Mutating a nanobody against ribonuclease P protein component 4

The starting design is a 112-residue nanobody, and modelling cannot place it on its target with any confidence. That target is ribonuclease P protein component 4 from a Candidatus Lokiarchaeota archaeon, possibly just one domain of it. Every structure and every verdict on binding here comes from computation rather than experiment.

Target sequence: MTRGKKRIWKNIKDRASNQIDSYFDEIDKIYQKDMNLANRYLAICRNIGMRCKVRIPRNKKILICNNCKKLLIPGKTARVRVRHNKRTHVTITCLNCKNFKRYYVEKKQGSK

Starting nanobody: EVQLVESGGGLVQAGGSLRLSCVASGITILSHVLAWYRQPPGNERDWVATIFRYHAIYADSVKGRFTVSRDNAKNTLYLQMNSLEPEDTATYYCWDWQNPIWGQGTLVTVSS

Here is the predicted structure of the unmutated complex.
Amino acid sequence: MTRGKKRIWKNIKDRASNQIDSYFDEIDKIYQKDMNLANRYLAICRNIGMRCKVRIPRNKKILICNNCKKLLIPGKTARVRVRHNKRTHVTITCLNCKNFKRYYVEKKQGSK
Amino acid sequence: EVQLVESGGGLVQAGGSLRLSCVASGITILSHVLAWYRQPPGNERDWVATIFRYHAIYADSVKGRFTVSRDNAKNTLYLQMNSLEPEDTATYYCWDWQNPIWGQGTLVTVSS
Repeated sequence: MTRGKKRIWKNIKDRASNQIDSYFDEIDKIYQKDMNLANRYLAICRNIGMRCKVRIPRNKKILICNNCKKLLIPGKTARVRVRHNKRTHVTITCLNCKNFKRYYVEKKQGSK
Repeated sequence: EVQLVESGGGLVQAGGSLRLSCVASGITILSHVLAWYRQPPGNERDWVATIFRYHAIYADSVKGRFTVSRDNAKNTLYLQMNSLEPEDTATYYCWDWQNPIWGQGTLVTVSS
């Protein structure tokens, strides 16, 4: 790969990451007032990531339902519950499609 | 490492007020979706309120009595509880949607 081609791809990916960040800032501003617009912005972010081969950061990706790809909003479009089965975990349920995901709360090292 | 520490709980008479604090480290609370939950004795953990960058939403049972706010300089989330009722007795937890972790909780007891 030539040096110039590598530089062009870096610039495309940096711009895509900045666009995704900007859209998430806009999503944050419009959550309550226009859910449809928020979901459209989310779809745009997903398309930018696919087109430019940029992963949406994990701290933003957790706000996206794995099944229906709609925005997860605690207390509005998502329900969060603490479960204690074998291990303490958090269950996040999408209220749009009823899909759920589990996050296990691991203790730090030092508990023997 | 992300850490949430709740405080400010205690014993209060019905009709009284308390302000709970949740001090965060490892994150900047302004850029996170944060929530308050409560667990009444012997019951499941229930959603109380969620705060976004610009807005907050509340469960119907606390609307008009509870207010969520932030102090960005202290990286602290607050829950102001007014007109407390015995049914508000619970351990109160703060929760970070973008790092799905819980604090240790702070106990609020409302006596008649």

Residues are numbered sequentially along each chain, without an antibody numbering scheme. Each design adds one mutation to the best nanobody so far, called the working design, and is judged against it.

The p.Thr50Lys variant is dropped, as it is predicted to bind worse. It puts a long, positive side chain in place of a small polar one in the nanobody's CDR2. Neither version settles into a reliable pose, so contacts cannot explain the result.

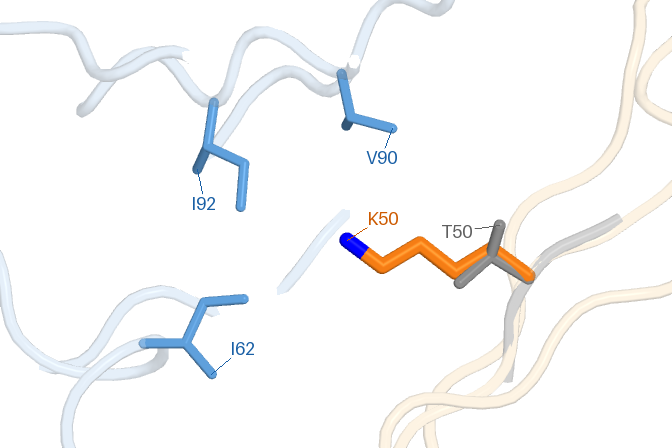
p.Thr50Lys near target Ile62, Val90 and Ile92, with the old binder laid onto the new pose; in all close-ups the old side chain is gray, the new one orange and target residues blue. These views use one predicted model apiece and draw its polar contacts as dashes; the text counts only contacts that most of the models share.

Applied to the same starting nanobody, p.Ile57Lys yields a looser predicted binder. A hydrophobic CDR2 residue becomes charged, but the placement is again uncertain before and after, leaving no structural reason to offer.

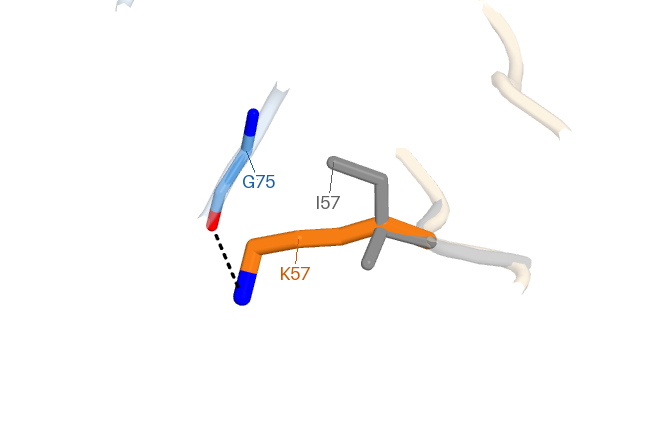
p.Ile57Lys near target Gly75, with the old binder laid onto the new pose.

The mutation p.Phe52Trp pushes predicted binding sharply upward. The nanobody now has a credible pose, in which CDR2's Trp52 rests against target Phe24, Ile27, Asp28 and Tyr31 on one helix, Leu63 on another, and loop residues Leu71 and Ile73. The larger indole ring probably anchors the nanobody by spanning this mostly hydrophobic patch. This becomes the working design.

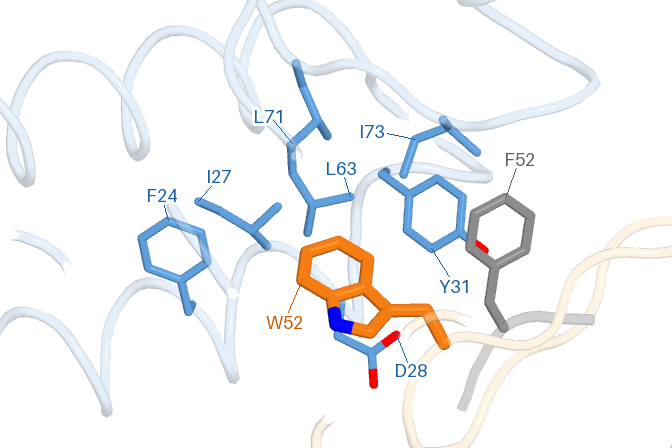
p.Phe52Trp with target Phe24, Ile27, Asp28, Tyr31, Leu63, Leu71 and Ile73.

Against the working design, p.Ala56Gln is predicted to give a better binder. Ala56 in CDR2 only grazes target Gln32, whereas Gln56 forms a backbone hydrogen bond to it. Nearby, the nanobody's Arg53 gains a backbone hydrogen bond to target Asp28, Tyr54 meets that same residue, and His55 trades its hydrogen bond to Asp28 for one to the backbone of target Lys29. The benefit may come from reseating the loop more than from the glutamine side chain itself. The mutation is carried forward.

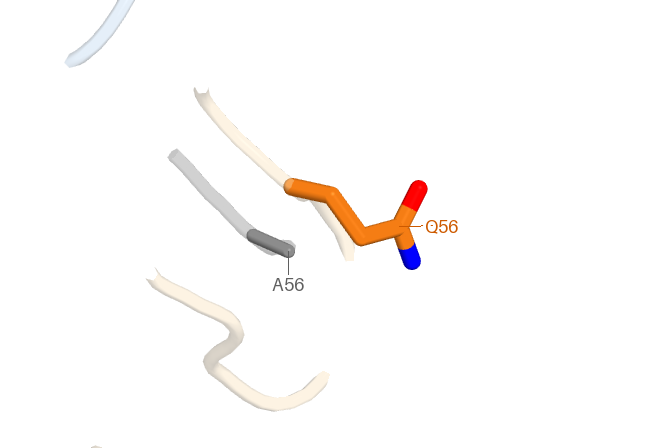
p.Ala56Gln, with no target residue close enough to be drawn.

The p.Tyr54Glu variant is discarded, with far weaker predicted binding. Tyr54 in CDR2 lies against target Asp28 and Lys29, and with glutamate there the pose is no longer trustworthy. A plausible cause is repulsion from the target's Asp25 and Asp28.

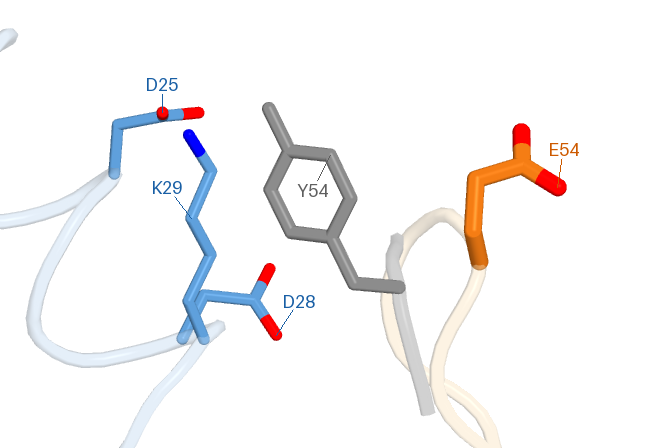
p.Tyr54Glu with target Asp25, Asp28 and Lys29, the variant laid onto the earlier design's pose.

In CDR3, p.Pro100Ala yields a much looser binder in the model. Both residues touch target Tyr103, so the listed changes lie elsewhere, in CDR2: Arg53 and Tyr54 lose contacts with target Asp28 and Ile57 leaves target Gln32, although His55 picks up Asp28 and Tyr31. Proline restricts the backbone, and may hold CDR3 in a shape that seats the whole nanobody.

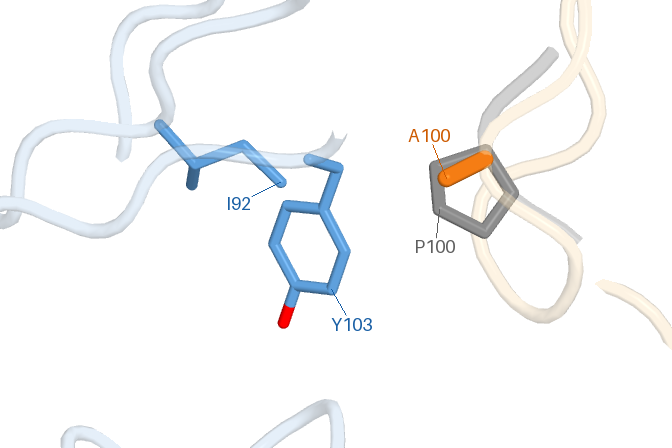
p.Pro100Ala with target Ile92 and Tyr103.

Basically, p.Thr50Phe sends predicted binding steeply downward. In the working design, Thr50 hydrogen-bonds to the backbone of target Pro74. Phenylalanine has no hydroxyl to do this and may be too bulky for the space, and the variant cannot be placed reliably.

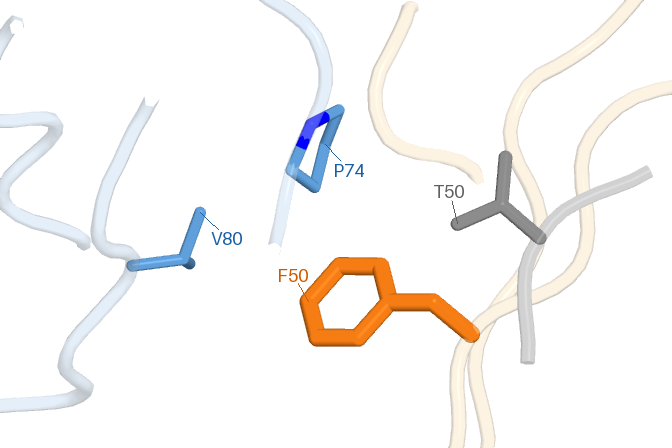
p.Thr50Phe with target Pro74 and Val80.

Compared with the working design, p.Trp97Gln is predicted to leave the nanobody a far better binder. Trp97 in CDR3 hydrogen-bonds to the backbone of target Ile62 and touches Ile62, Leu63, Leu72, Pro74, Ala78, Val80 and Ile92, of which Gln97 keeps only Leu63 and Pro74. The nanobody's framework, however, gains polar links: Glu44 forms a salt bridge with target Arg83, Arg45 a backbone hydrogen bond to target Arg81, and Trp47 a hydrogen bond to the backbone of target Pro74. Its Trp102 loses target Val90. The bulky ring may have been propping the surfaces apart, which would show why a well-contacted residue need not be a helpful one. Gln97 joins the working design.

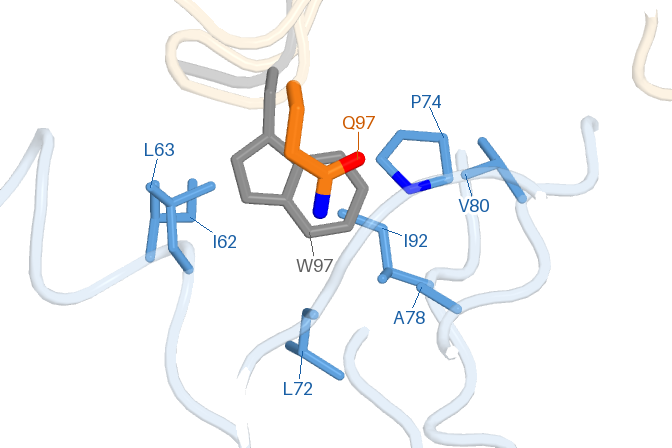
p.Trp97Gln with target Ile62, Leu63, Leu72, Pro74, Ala78, Val80 and Ile92.

The p.Trp52Tyr variant is set aside, since it is expected to bind worse. Tyrosine still reaches target Asp28, Tyr31 and Leu63, but gives up Phe24, Ile27 and Ile73 along with tryptophan's hydrogen bond to Asp28. The nanobody's Arg53 also loses a salt bridge to Asp28, and CDR3 loses contacts with target Arg58 and Ile62. A single ring seems too small to cover the patch.

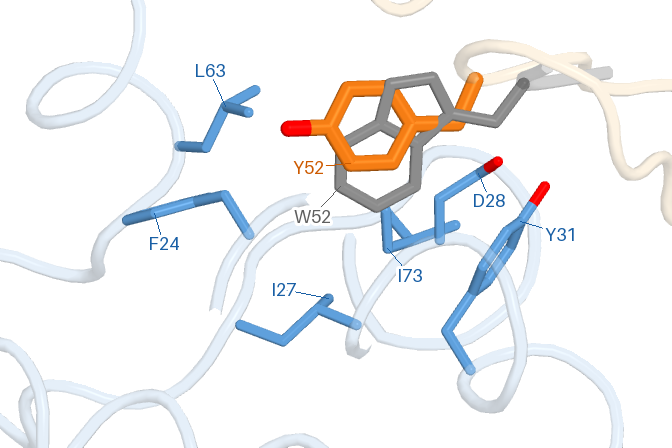
p.Trp52Tyr with target Phe24, Ile27, Asp28, Tyr31, Leu63 and Ile73.

Introducing p.Asn99Phe yields a predicted binder about equivalent to the working design. Either residue at this CDR3 position makes a backbone hydrogen bond to target Arg58, which presumably explains why such a different side chain matters so little. Asn99 stays.

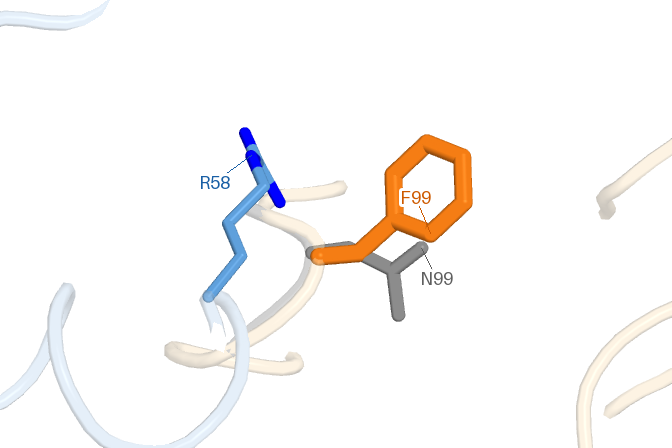
p.Asn99Phe with target Arg58.

The mutation p.Ile57Phe drives modelled binding strongly downward. Ile57 sits against target Gln32 and Lys76, and the ring adds Tyr31 and Ile73. Its neighbours gain some contacts too, but the nanobody's Trp52 leaves target Leu63, Trp47 loses its hydrogen bond to target Pro74, and Arg53 loses its backbone bond to target Asp28. The extra bulk appears to shift the nanobody off more valuable interactions.

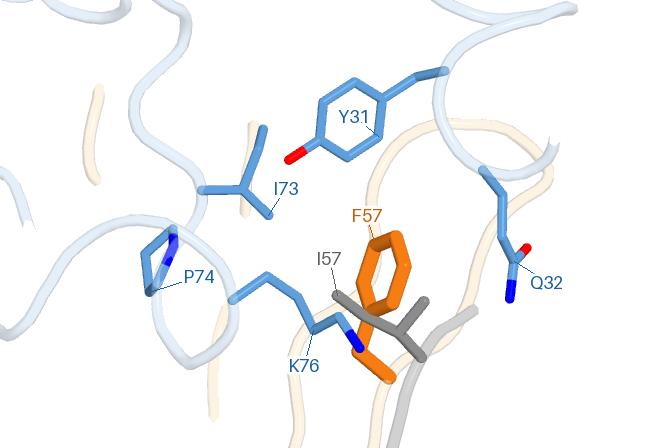
p.Ile57Phe with target Tyr31, Gln32, Ile73, Pro74 and Lys76.

Against the working design, p.His55Ser is predicted to make a better binder. His55 in CDR2 leans on target Lys29 and Gln32 and hydrogen-bonds to the Lys29 backbone. Ser55 instead nestles against target Asp28 and Tyr31, hydrogen-bonding to both and adding a backbone bond to Asp28. A small hydroxyl-bearing residue seems to fit this helix closely enough to outweigh the loss of the nanobody's Glu44 and Arg45 polar links and of a salt bridge from Arg53 to target Asp25. The working design takes on Ser55.

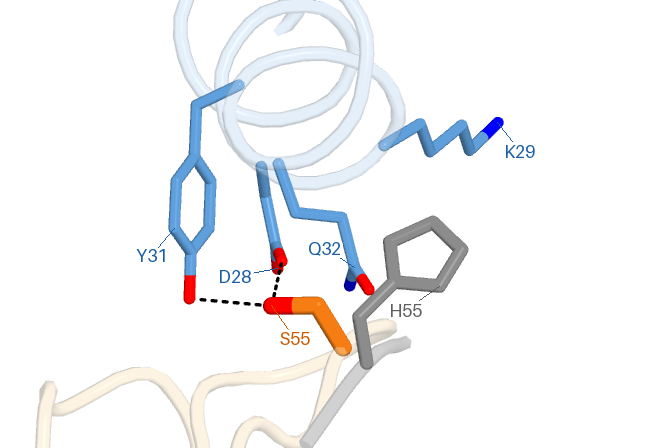
p.His55Ser with target Asp28, Lys29, Tyr31 and Gln32.

The p.Trp52Asn variant is dropped for weaker predicted binding. Asparagine touches only target Asp28 and Tyr31, abandoning Phe24, Ile27, Leu63 and Ile73. The nanobody's Arg53, Tyr54 and Ser55 all lose their backbone hydrogen bonds to Asp28, although the Glu44 salt bridge returns. This suggests that tryptophan both covers the hydrophobic patch and positions the residues that follow it.

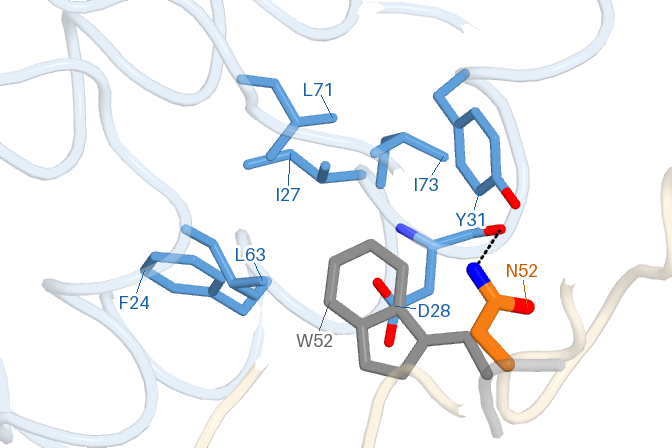
p.Trp52Asn with target Phe24, Ile27, Asp28, Tyr31, Leu63, Leu71 and Ile73.

Applied to the working design, p.Tyr54Val yields much the same predicted binding. Valine gives up tyrosine's packing against target Asp25, Asp28 and Lys29 but preserves the backbone hydrogen bond to Asp28, while the nanobody's Arg53 gains contact with target Phe24 and Asp25. The ring looks dispensable, which supports charge as the trouble with glutamate earlier. Tyr54 is retained.

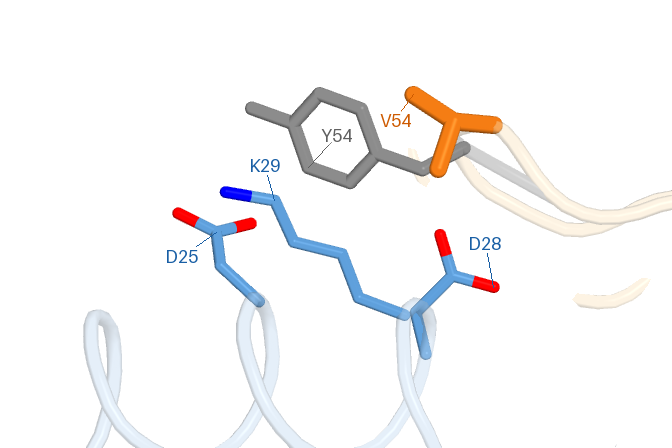
p.Tyr54Val with target Asp25, Asp28 and Lys29.

With p.Thr50Arg, predicted binding falls a long way. Arginine lies along target Ile73 and Pro74 but lacks threonine's hydrogen bond to the Pro74 backbone. The nanobody's Val33 and Trp47 also lose contacts with Pro74, and Trp52 leaves target Ile27; a regained salt bridge from Arg53 to target Asp25 does not compensate. Lysine, phenylalanine and arginine all fare worse than threonine, so space here is probably tight.

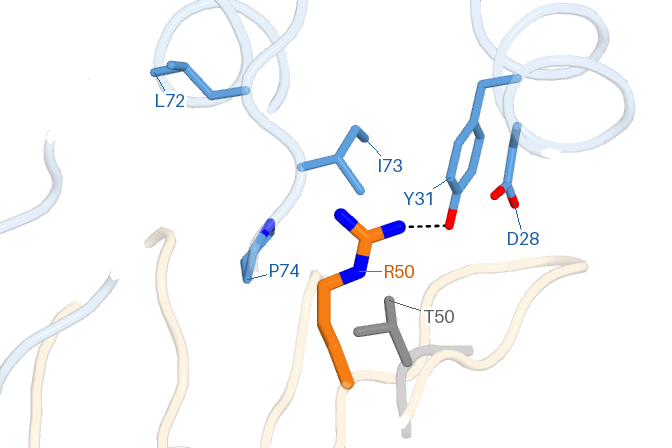
p.Thr50Arg with target Asp28, Tyr31, Leu72, Ile73 and Pro74.

Relative to the working design, p.Asn99Asp is predicted to leave binding essentially unchanged. The backbone hydrogen bond to target Arg58 gives way to a glancing contact, and no salt bridge forms despite the opposite charges. Even that hydrogen bond seems to count for little, and the mutation is not kept.

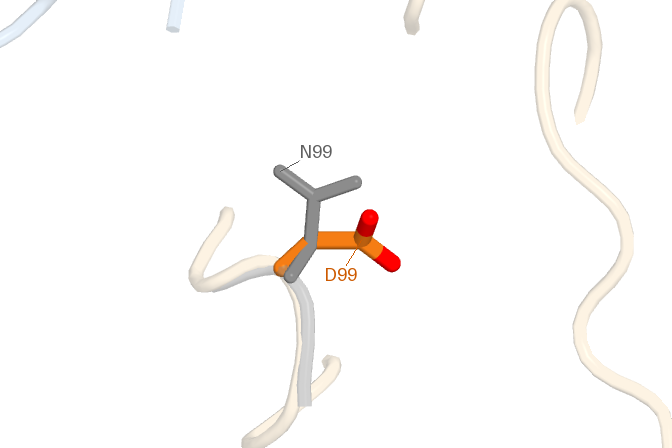
p.Asn99Asp, with no target residue close enough to be drawn.

The p.Gln98Met variant brings no real gain or loss in predicted binding. Gln98 in CDR3 touches target Asn59, Ile62 and Leu63 and hydrogen-bonds to the Asn59 backbone. Methionine loses that bond and the Ile62 contact, and the neighbouring Asn99 lets go of target Arg58. The nanobody's Glu44 and Trp102 regain target Arg83 and Val90 respectively, perhaps evening things out. Gln98 remains.

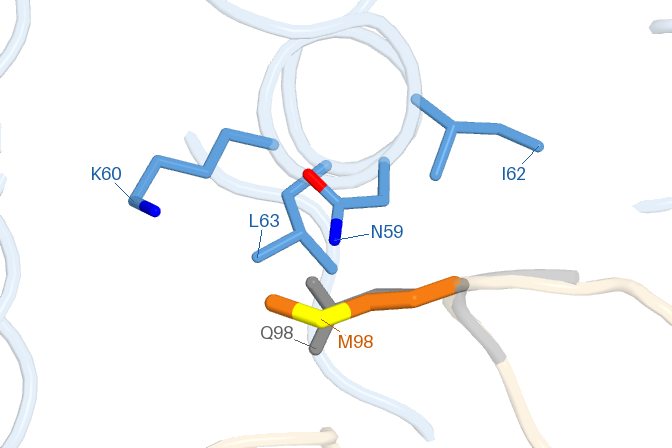
p.Gln98Met with target Asn59, Lys60, Ile62 and Leu63.

In CDR2, p.Ser55Ile yields a far looser predicted binder. Isoleucine touches target Tyr31 and Gln32 but makes none of serine's hydrogen bonds. The nanobody's Trp52, Tyr54 and Ile57 also come away from target Phe24, Asp25 and Gln32 respectively. A branched, nonpolar side chain probably lifts the loop from the helix while leaving Asp28 short of polar partners.

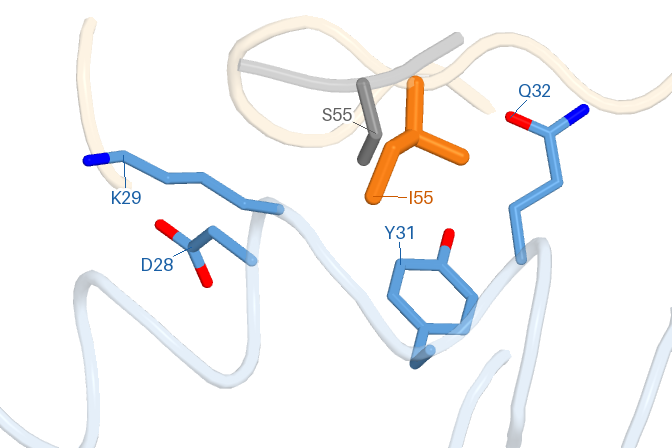
p.Ser55Ile with target Asp28, Lys29, Tyr31 and Gln32.

Basically, p.Gln98Asn moves predicted binding nowhere. The shorter amide keeps its contact with target Asn59 and the hydrogen bond to that residue's backbone, but no longer reaches Ile62 or Leu63, while the nanobody's Trp52 gains target Leu71. As with methionine, the position appears tolerant, and the working design stands.

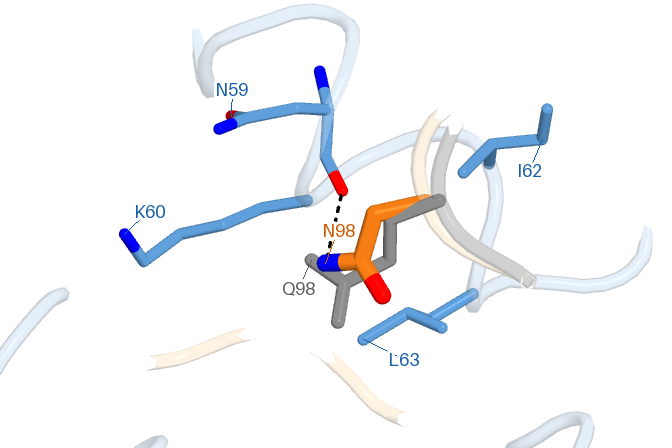
p.Gln98Asn with target Asn59, Lys60, Ile62 and Leu63.

The best design overall is therefore p.Phe52Trp + p.His55Ser + p.Ala56Gln + p.Trp97Gln. It has a confidently modelled interface and is predicted to bind far better than the starting nanobody.

Final nanobody: EVQLVESGGGLVQAGGSLRLSCVASGITILSHVLAWYRQPPGNERDWVATIWRYSQIYADSVKGRFTVSRDNAKNTLYLQMNSLEPEDTATYYCWDQQNPIWGQGTLVTVSS

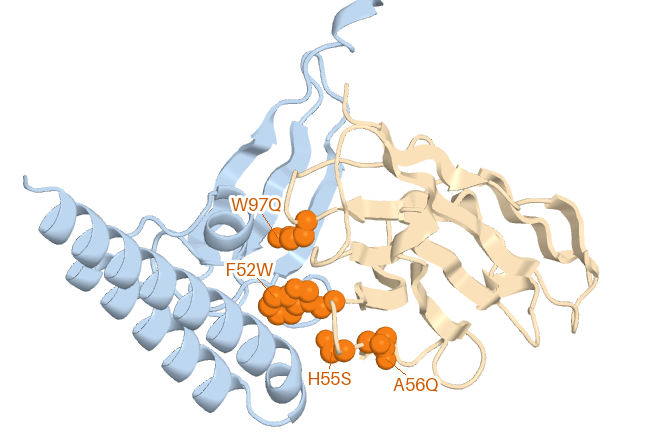
The whole final complex, with the target pale blue, the binder pale orange and the side chains that differ from the start as orange spheres.

The predictions favor a binder that grips the target's Phe24 to Gln32 helix with CDR2. Position 52 needs a large aromatic side chain, with tryptophan the best tried, to cover target Phe24, Ile27, Tyr31, Leu63 and Ile73. The backbone of binder residues 53 to 55 hydrogen-bonds to target Asp28, and a small polar serine at 55 adds bonds to Asp28 and Tyr31. Glutamine is preferred over alanine at 56, perhaps indirectly, since it has no notable contact in the final model. Binder Thr50, Trp47 and Val33 gather around target Pro74.

In CDR3, the predictions favor glutamine over tryptophan at 97 and proline over alanine at 100. Binder Tyr37, Arg45, Trp95 and Trp102, none of them varied here, together cover the target's hydrophobic strand residues Val80, Val82, Val90 and Ile92. Positions 98 and 99 accept the substitutions tried without benefit, and 54 accepts valine. The things to avoid are large side chains at 50, smaller ones at 52, negative charge at 54, a branched hydrophobic residue at 55, and lysine or phenylalanine in place of Ile57.